Substitutions in a minibinder against a Streptomyces acyl carrier protein

The target was an acyl carrier protein from Streptomyces, one of a family that carries acyl chains during biosynthesis. The site was a largely helical surface on which hydrophobic side chains lay among acidic ones. All structures and binding effects described here were computed, and none was measured.

Target sequence: MTNTGAERTVDTVVSVASGICDAELAVDTDLIAFGFDSIEMIQLAGRLSEELGVTCSIEDVFETTSLGELARILEQRIEEIGAR

Starting sequence of the 85-residue binder: MSEDELKEQLLEVVEEAAEEDPDFAEEFGKDPEEVVDDAFDKLRENTDNPGEVLAALIRFFRNGSRDDRSRRVLFFLRNLLLRRR

This is the structural model for those sequences.
Amino acid sequence: MTNTGAERTVDTVVSVASGICDAELAVDTDLIAFGFDSIEMIQLAGRLSEELGVTCSIEDVFETTSLGELARILEQRIEEIGAR
Amino acid sequence: MSEDELKEQLLEVVEEAAEEDPDFAEEFGKDPEEVVDDAFDKLRENTDNPGEVLAALIRFFRNGSRDDRSRRVLFFLRNLLLRRR
């Protein structure tokens, strides 16, 4: 059985971000344009680090333009840990 | 790094941003030192490890040119202290 890592990572990122702001977000949502405040961005970074088991920095959250982009970055880190 | 050292580093970048934004005092209604104190209080209220969060923020602010740094700082502070939902 193989993990569907990229799909799982996207679902996790969207779900966690949606939960923090109590709204339904999408893969193409730009957090800054949507209106995440600075605390929500900090919380998102911490929650994603915990949920995915890889580092998600505040820089990662502030620098990406969509939840999909953030998920792609984090999936690469997940694969690097699992692949060696 | 101690909490005091991190607050001092944050004050340095906020003072720099205030020099580049002549509307800083009118916008925030406070001087840079007071803004830094408020930002730190907000971080304490919303995270268990405010020192680690602050260190990460300072690194994020410094990851860019001088003009980019000030814009990131002001953006962060506006969305931390002035935004309401």

The binder presented mainly its fourth and fifth helices to target Ile32, Ile42, Ile58, Phe62 and their polar neighbors. Each design was built on and compared with the best one so far, called the template.

Design 1 introduced A56G/F75Y/N79T/L81V into the starting binder. In helix 5, Phe75 had packed on target Ile32 and Phe62, while Asn79 lay against target Asp37 and the Ser38 backbone. Ala56 grazed target Ile58, and Leu81 had no steady contact. The modelled interface improved, and this became the template. In a shifted pose, Tyr75 packed on target Ile32, Phe36 and Met41 and hydrogen-bonded to the Phe36 backbone. Thr79 bonded to both the backbone and side chain of target Ser38, and binder Arg59 gained a salt bridge to target Glu59. The new hydroxyls plausibly helped, although no substitution was isolated.

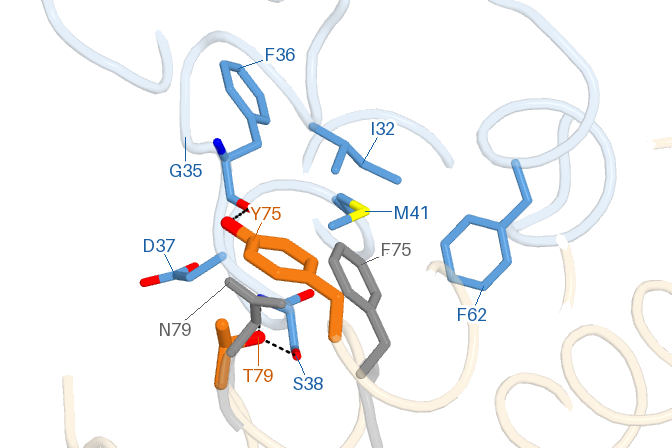
F75Y and N79T near target Ile32, Phe36 and Ser38, with old side chains in gray, new ones in orange and target residues in blue. Each close-up shows one of several predicted models, with close polar atoms joined by dashes; only those that persist from model to model count as bonds in the text.

Design 2, N46F/Y75W, replaced Tyr75 along with Asn46, a helix 3 residue resting on target Ile39. Predicted binding diminished sharply, and no reliable pose emerged. Tryptophan is bulkier than tyrosine and lacks its hydroxyl, but Phe46 may also have contributed.

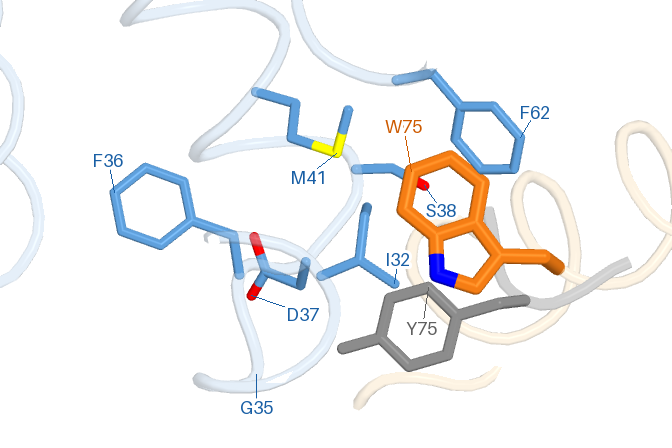
Y75W near target Ile32, Phe36 and Met41.

Design 3 combined G56A/R72G/L80F/R85Q. In helix 5, Arg72 had contacted target Asp30, Ile32 and the Phe62 backbone, and Leu80 had packed and backbone-bonded to target Ser38. Gly56 brushed target Ile58 and Glu59, while Arg85 had no lasting partner. The modelled interface deteriorated severely, leaving the binder's placement uncertain. Glycine may have loosened the helix, or Phe80 may have crowded the target.

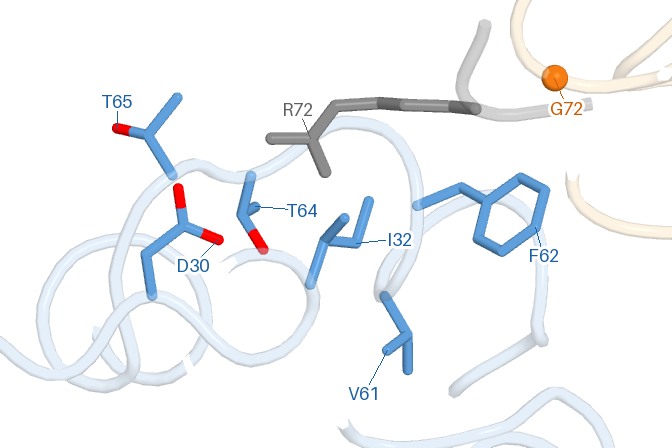
R72G near target Asp30, Ile32 and Phe62.

In design 4, F60A/F76L removed aromatic rings from helices 4 and 5. Phe60 had covered target Glu59, Phe62 and Glu63, and Phe76 had sat among target Ser38, Ile42, Ile58 and Phe62. The pair was predicted to diminish binding. Ala60 no longer reached target Glu63, and Leu76 met target Met41 but gave up Ile42 and Ile58. The smaller side chains probably filled the site less completely.

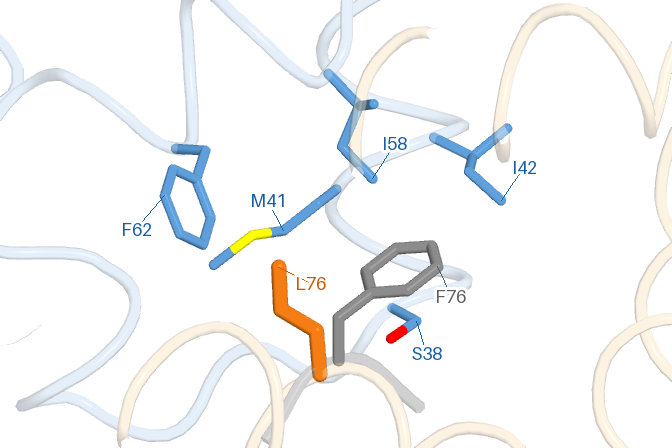
F76L among target Ser38, Met41, Ile42, Ile58 and Phe62.

Design 5 made the single substitution D31N, in a binder loop with no steady target contact. Predicted binding was essentially unchanged, and the template was kept. Asn31 also stayed clear of the target.

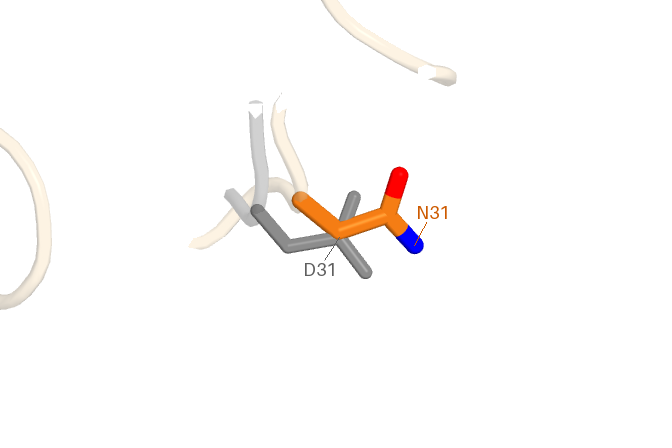
D31N, with no target residue close enough to draw.

Design 6, R59Y/R72Y, replaced the arginines that formed salt bridges to target Glu59 and Asp30, respectively. The modelled interface held level, so the template stayed. Tyr59 packed on target Glu59 and Tyr72 on target Ile32. Either ring packing compensated for the lost charge pairs, or those pairs had contributed little.

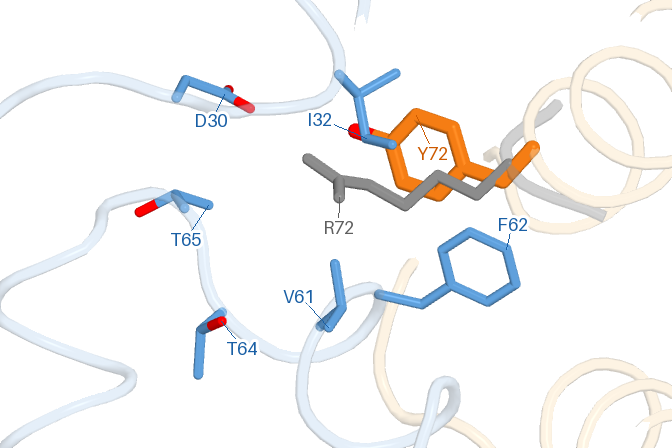
R72Y near target Asp30, Ile32 and Phe62.

Design 7 carried G64A/Y75F, altering a loop glycine that skimmed target Glu63 and removing the hydroxyl that bonded to target Phe36. The modelled interface deteriorated. The pose shifted, and Phe75 returned to target Ile32 and Phe62, away from Phe36 and Met41. This suggested that the hydroxyl held the ring in place, though an effect of Ala64 on the loop could not be excluded.

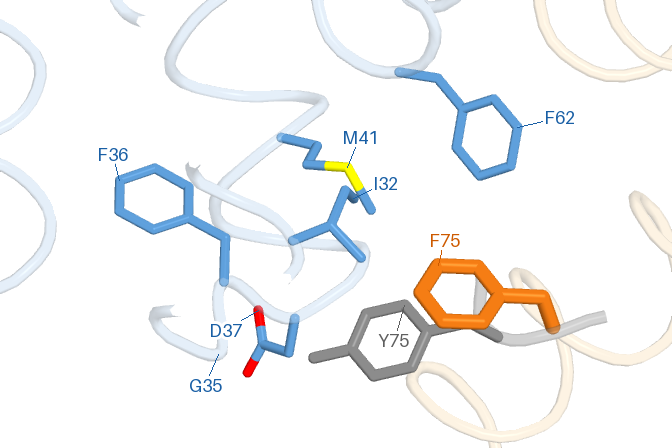
Y75F near target Ile32, Phe36, Met41 and Phe62.

In design 8, N46D/L57E placed acids where Asn46 had touched target Ile39 and Leu57, in helix 4, had touched target Phe62. Predicted binding diminished. Asp46 kept its contact, but the pose shifted, binder Glu57 lay against target Ile58, and binder Arg59 lost its salt bridge. A carboxylate was probably ill suited to a hydrophobic patch bordered by acids.

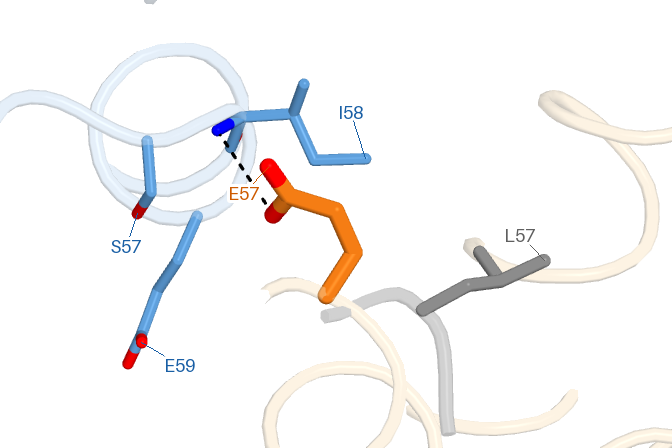
L57E near target Ser57, Ile58 and Glu59, with the old binder laid onto the new pose.

Design 9, L57R/R66F, changed the same leucine and the loop residue Arg66, which had rested on target Glu63. The modelled interface deteriorated greatly, with no dependable pose. Burying a charge near target Phe62 was a plausible cause, although the loop substitution confounded the result.

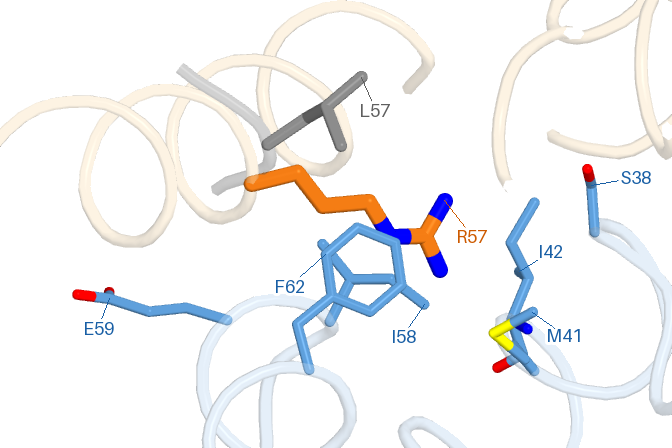
L57R near target Ile42, Ile58 and Phe62, with the variant laid onto the template's pose.

Design 10 introduced F60W/R66S, at the ring spanning target Glu59, Phe62 and Glu63 and the arginine beside Glu63. Predicted binding stayed about the same, and neither substitution was retained. Trp60 kept the same partners, while Ser66 lost contact. In a shifted pose, binder Val53 and Leu57 gained packing on target Ile58 as binder Arg72 lost contacts, perhaps an even trade.

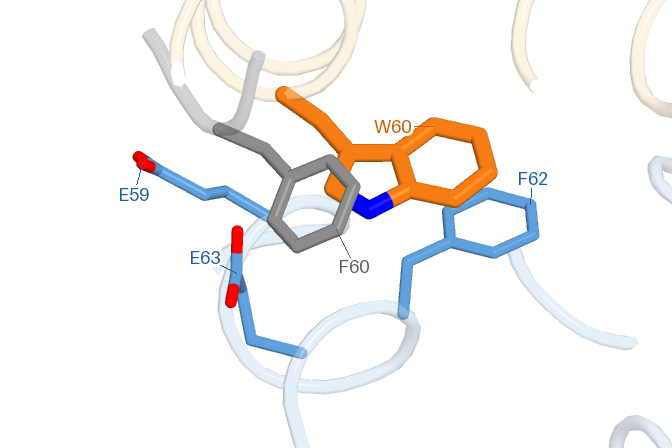
F60W against target Glu59, Phe62 and Glu63.

In design 11, R59E/R66E reversed the binder charges facing target Glu59 and Glu63. This was predicted to diminish binding. Neither new glutamate held a target contact, and the pose moved. Because uncharged replacements had been tolerated in designs 6 and 10, repulsion between acids was a likelier cause than loss of the arginines.

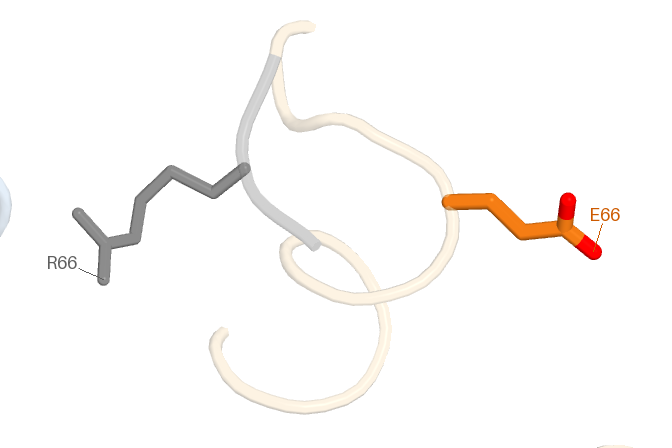
R66E, with the old binder laid onto the new pose and no target residue close enough to draw.

Design 12 contained only R72T, shortening the side chain that reached target Asp30, Ile32 and the Phe62 backbone. It was predicted to boost binding and became the template. Thr72 packed on target Phe62, and binder Arg66 gained hydrogen bonds to the backbone of target Phe62 and Thr64. The compact residue may have made room for Arg66, which the bulky tyrosine of design 6 would not have done.

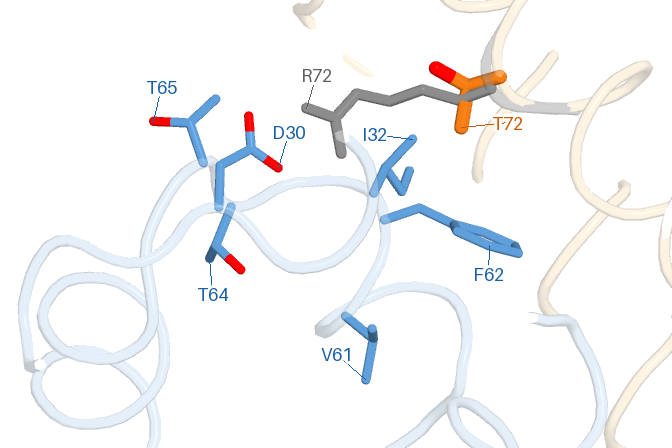
R72T near target Asp30, Ile32, Phe62 and Thr64.

Design 13, V35I, enlarged a helix 3 residue that lay outside the interface. Predicted binding showed no clear change, and Val35 was kept. The isoleucine likewise found no target partner.

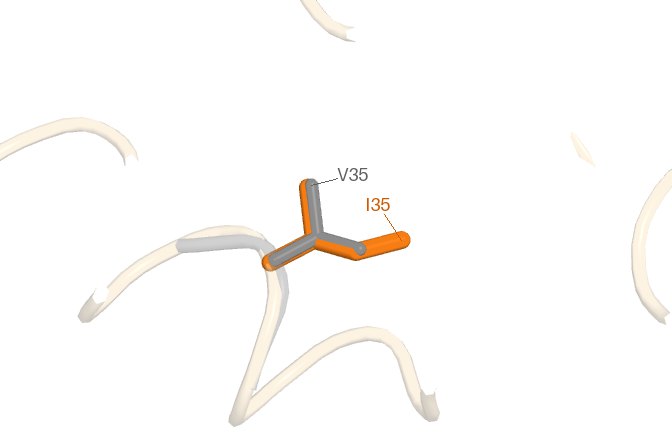
V35I, with no target residue near enough to show.

Design 14 paired Y75L/R83A. Tyr75 had lain on target Ile32, Phe36 and Met41, whereas Arg83, near the binder's C-terminus, had no steady contact in this template. The modelled interface deteriorated. Leu75 only grazed target Ser38, and Ala83 only grazed target Ile39. Loss of the tyrosine's packing and hydrogen bond was the likelier explanation.

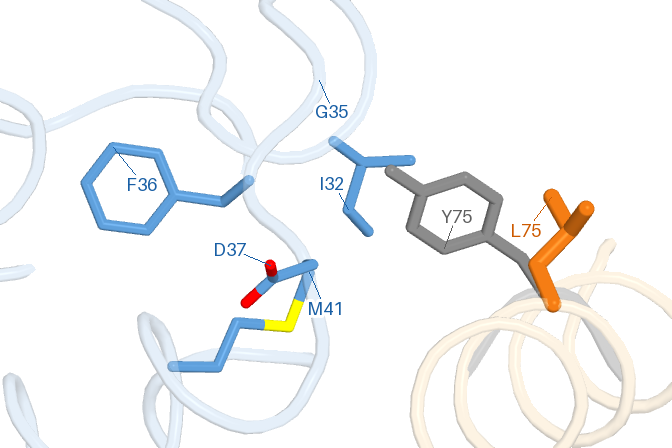
Y75L near target Ile32, Phe36 and Met41.

Design 15 combined V53T/L57H/T72S/R83L. Val53 in helix 4 had packed on target Ile42, Leu57 and Thr72 had packed on target Phe62, and Arg83 was unengaged. Predicted binding diminished steeply, and the complex could not be modelled with confidence. More polar side chains probably suited these hydrophobic partners poorly, but their separate effects were unresolved.

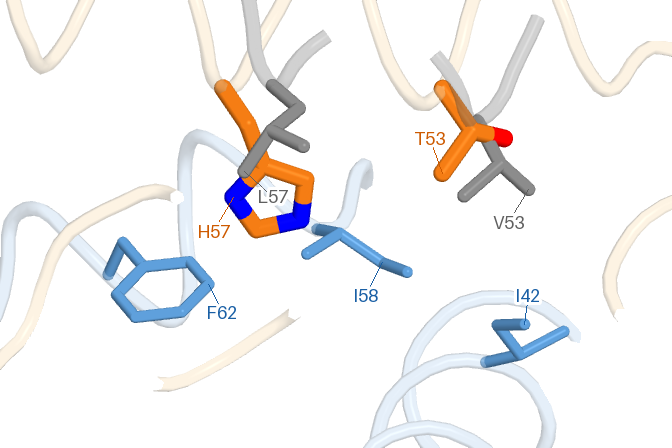
L57H and V53T near target Ile42, Ile58 and Phe62.

Design 16, E45A/L57V, changed a helix 3 glutamate without a target partner and the leucine on target Phe62. The modelled interface improved, and both substitutions were carried forward. Val57 still packed on target Phe62, and Ala45 remained out of contact, so the contacts did not explain the gain. A closer fit or the removal of negative charge may have helped.

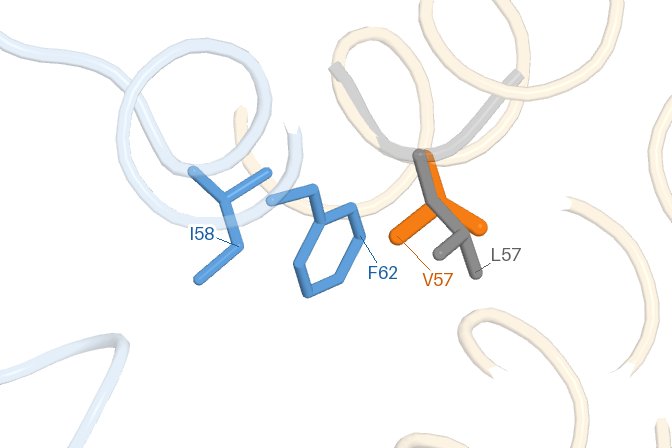
L57V near target Ile58 and Phe62.

Design 17 introduced K7R/N46H. Lys7 in helix 1 had no steady target contact, and Asn46 lay on target Ile39. The pair was predicted to boost binding and became the template. Arg7 stayed off the target, while His46 kept the Ile39 contact. Its ring may have offered a better packing surface, but the contacts were unchanged and neither substitution was tested alone.

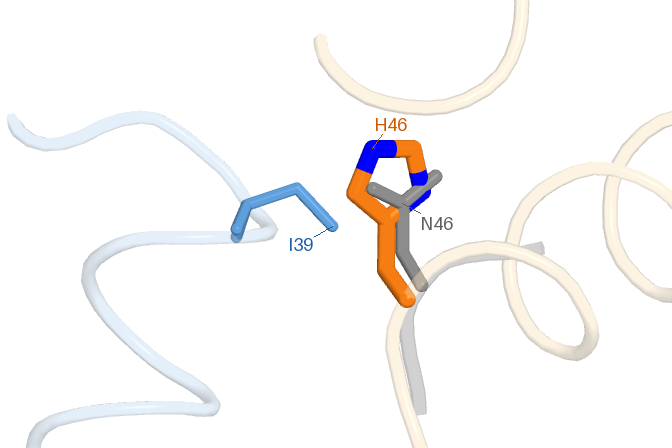
N46H beside target Ile39.

Design 18, D68K, reversed the charge of a binder loop residue that had not engaged the target. The modelled interface deteriorated markedly. Lys68 formed a salt bridge to target Glu63, but binder Ser65 lost its hydrogen bonds to that residue, and binder Arg66 lost its bond to the target Phe62 backbone. The lysine may have competed for Glu63, or Asp68 may have been supporting the loop's shape.

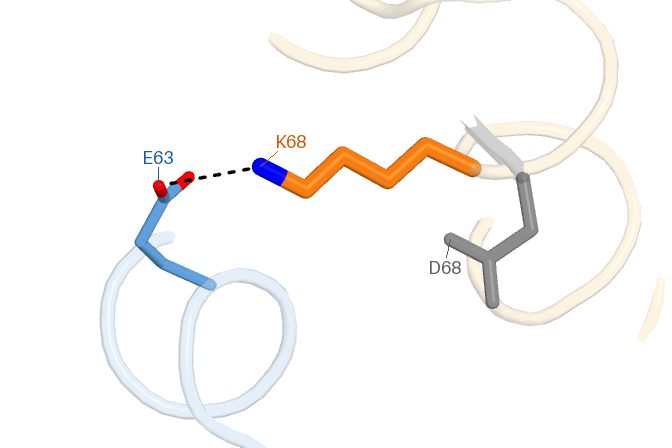
D68K beside target Glu63.

Design 19 combined G56H/G64Y/Y75I/F76Y. The glycines had lightly touched target Ile58, Glu59 and Glu63, Tyr75 had bonded to target Phe36, and Phe76 had nestled among target Ser38, Ile42, Ile58 and Phe62. Predicted binding diminished drastically, and no credible pose was found. Crowding at the former glycines, loss of the Tyr75 ring and a buried hydroxyl at position 76 were all possible causes.

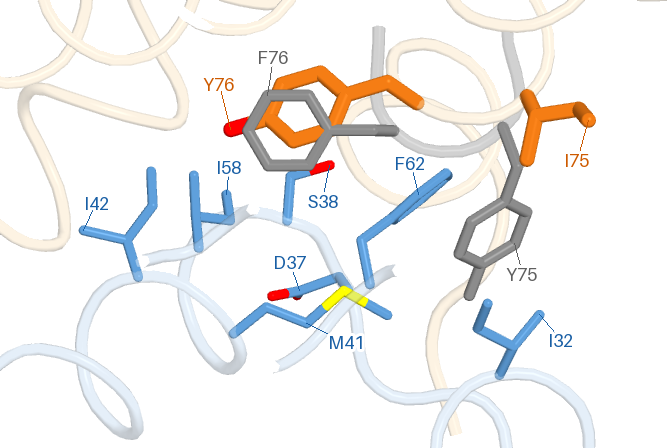
F76Y and Y75I near target Ile32, Met41, Ile42, Ile58 and Phe62.

Design 17 was the best overall, carrying K7R/E45A/N46H/A56G/L57V/R72T/F75Y/N79T/L81V. Its interface was modelled with confidence, and its predicted binding was far better than that of the starting binder.

Final sequence: MSEDELREQLLEVVEEAAEEDPDFAEEFGKDPEEVVDDAFDKLRAHTDNPGEVLAGVIRFFRNGSRDDRSRTVLYFLRTLVLRRR

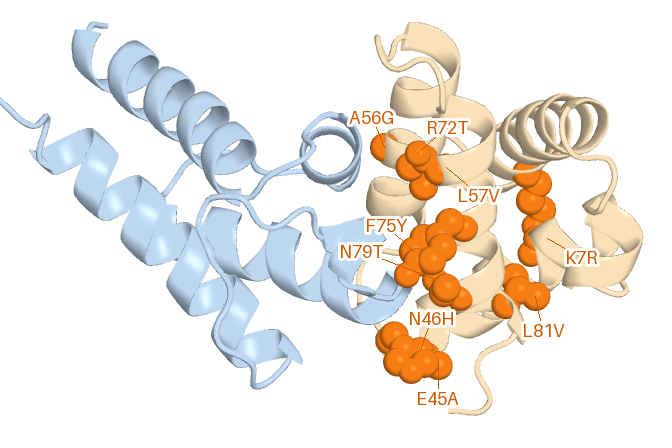
The final complex, with the target in pale blue, the binder in pale orange and side chains that differ from the start as orange spheres.

The predictions favored aromatic residues at the center of the binder's interface: Phe76 among target Ile42, Ile58 and Phe62, phenylalanine or tryptophan at position 60, and Tyr75 with its hydroxyl on the target Phe36 backbone. Around these they favored compact side chains, with Val53 on target Ile42 and Val57 and Thr72 on target Phe62. At the edges, the preferred design placed His46 on target Ile39, Thr79 against target Ser38, and Ser65 and Arg66 along target Phe62 to Thr64. Binder Arg59 and Arg83 paired with target Glu59 and Asp37, although salt bridges were not a reliable route to better predicted binding.

The predictions disfavored charged or polar residues at binder position 57, acids facing target Glu59 and Glu63, any tested replacement of Tyr75, and trimming Phe60 and Phe76 together. These preferences came from combined substitutions and were therefore less certain than the two shown in isolation, for threonine at position 72 and against lysine at position 68.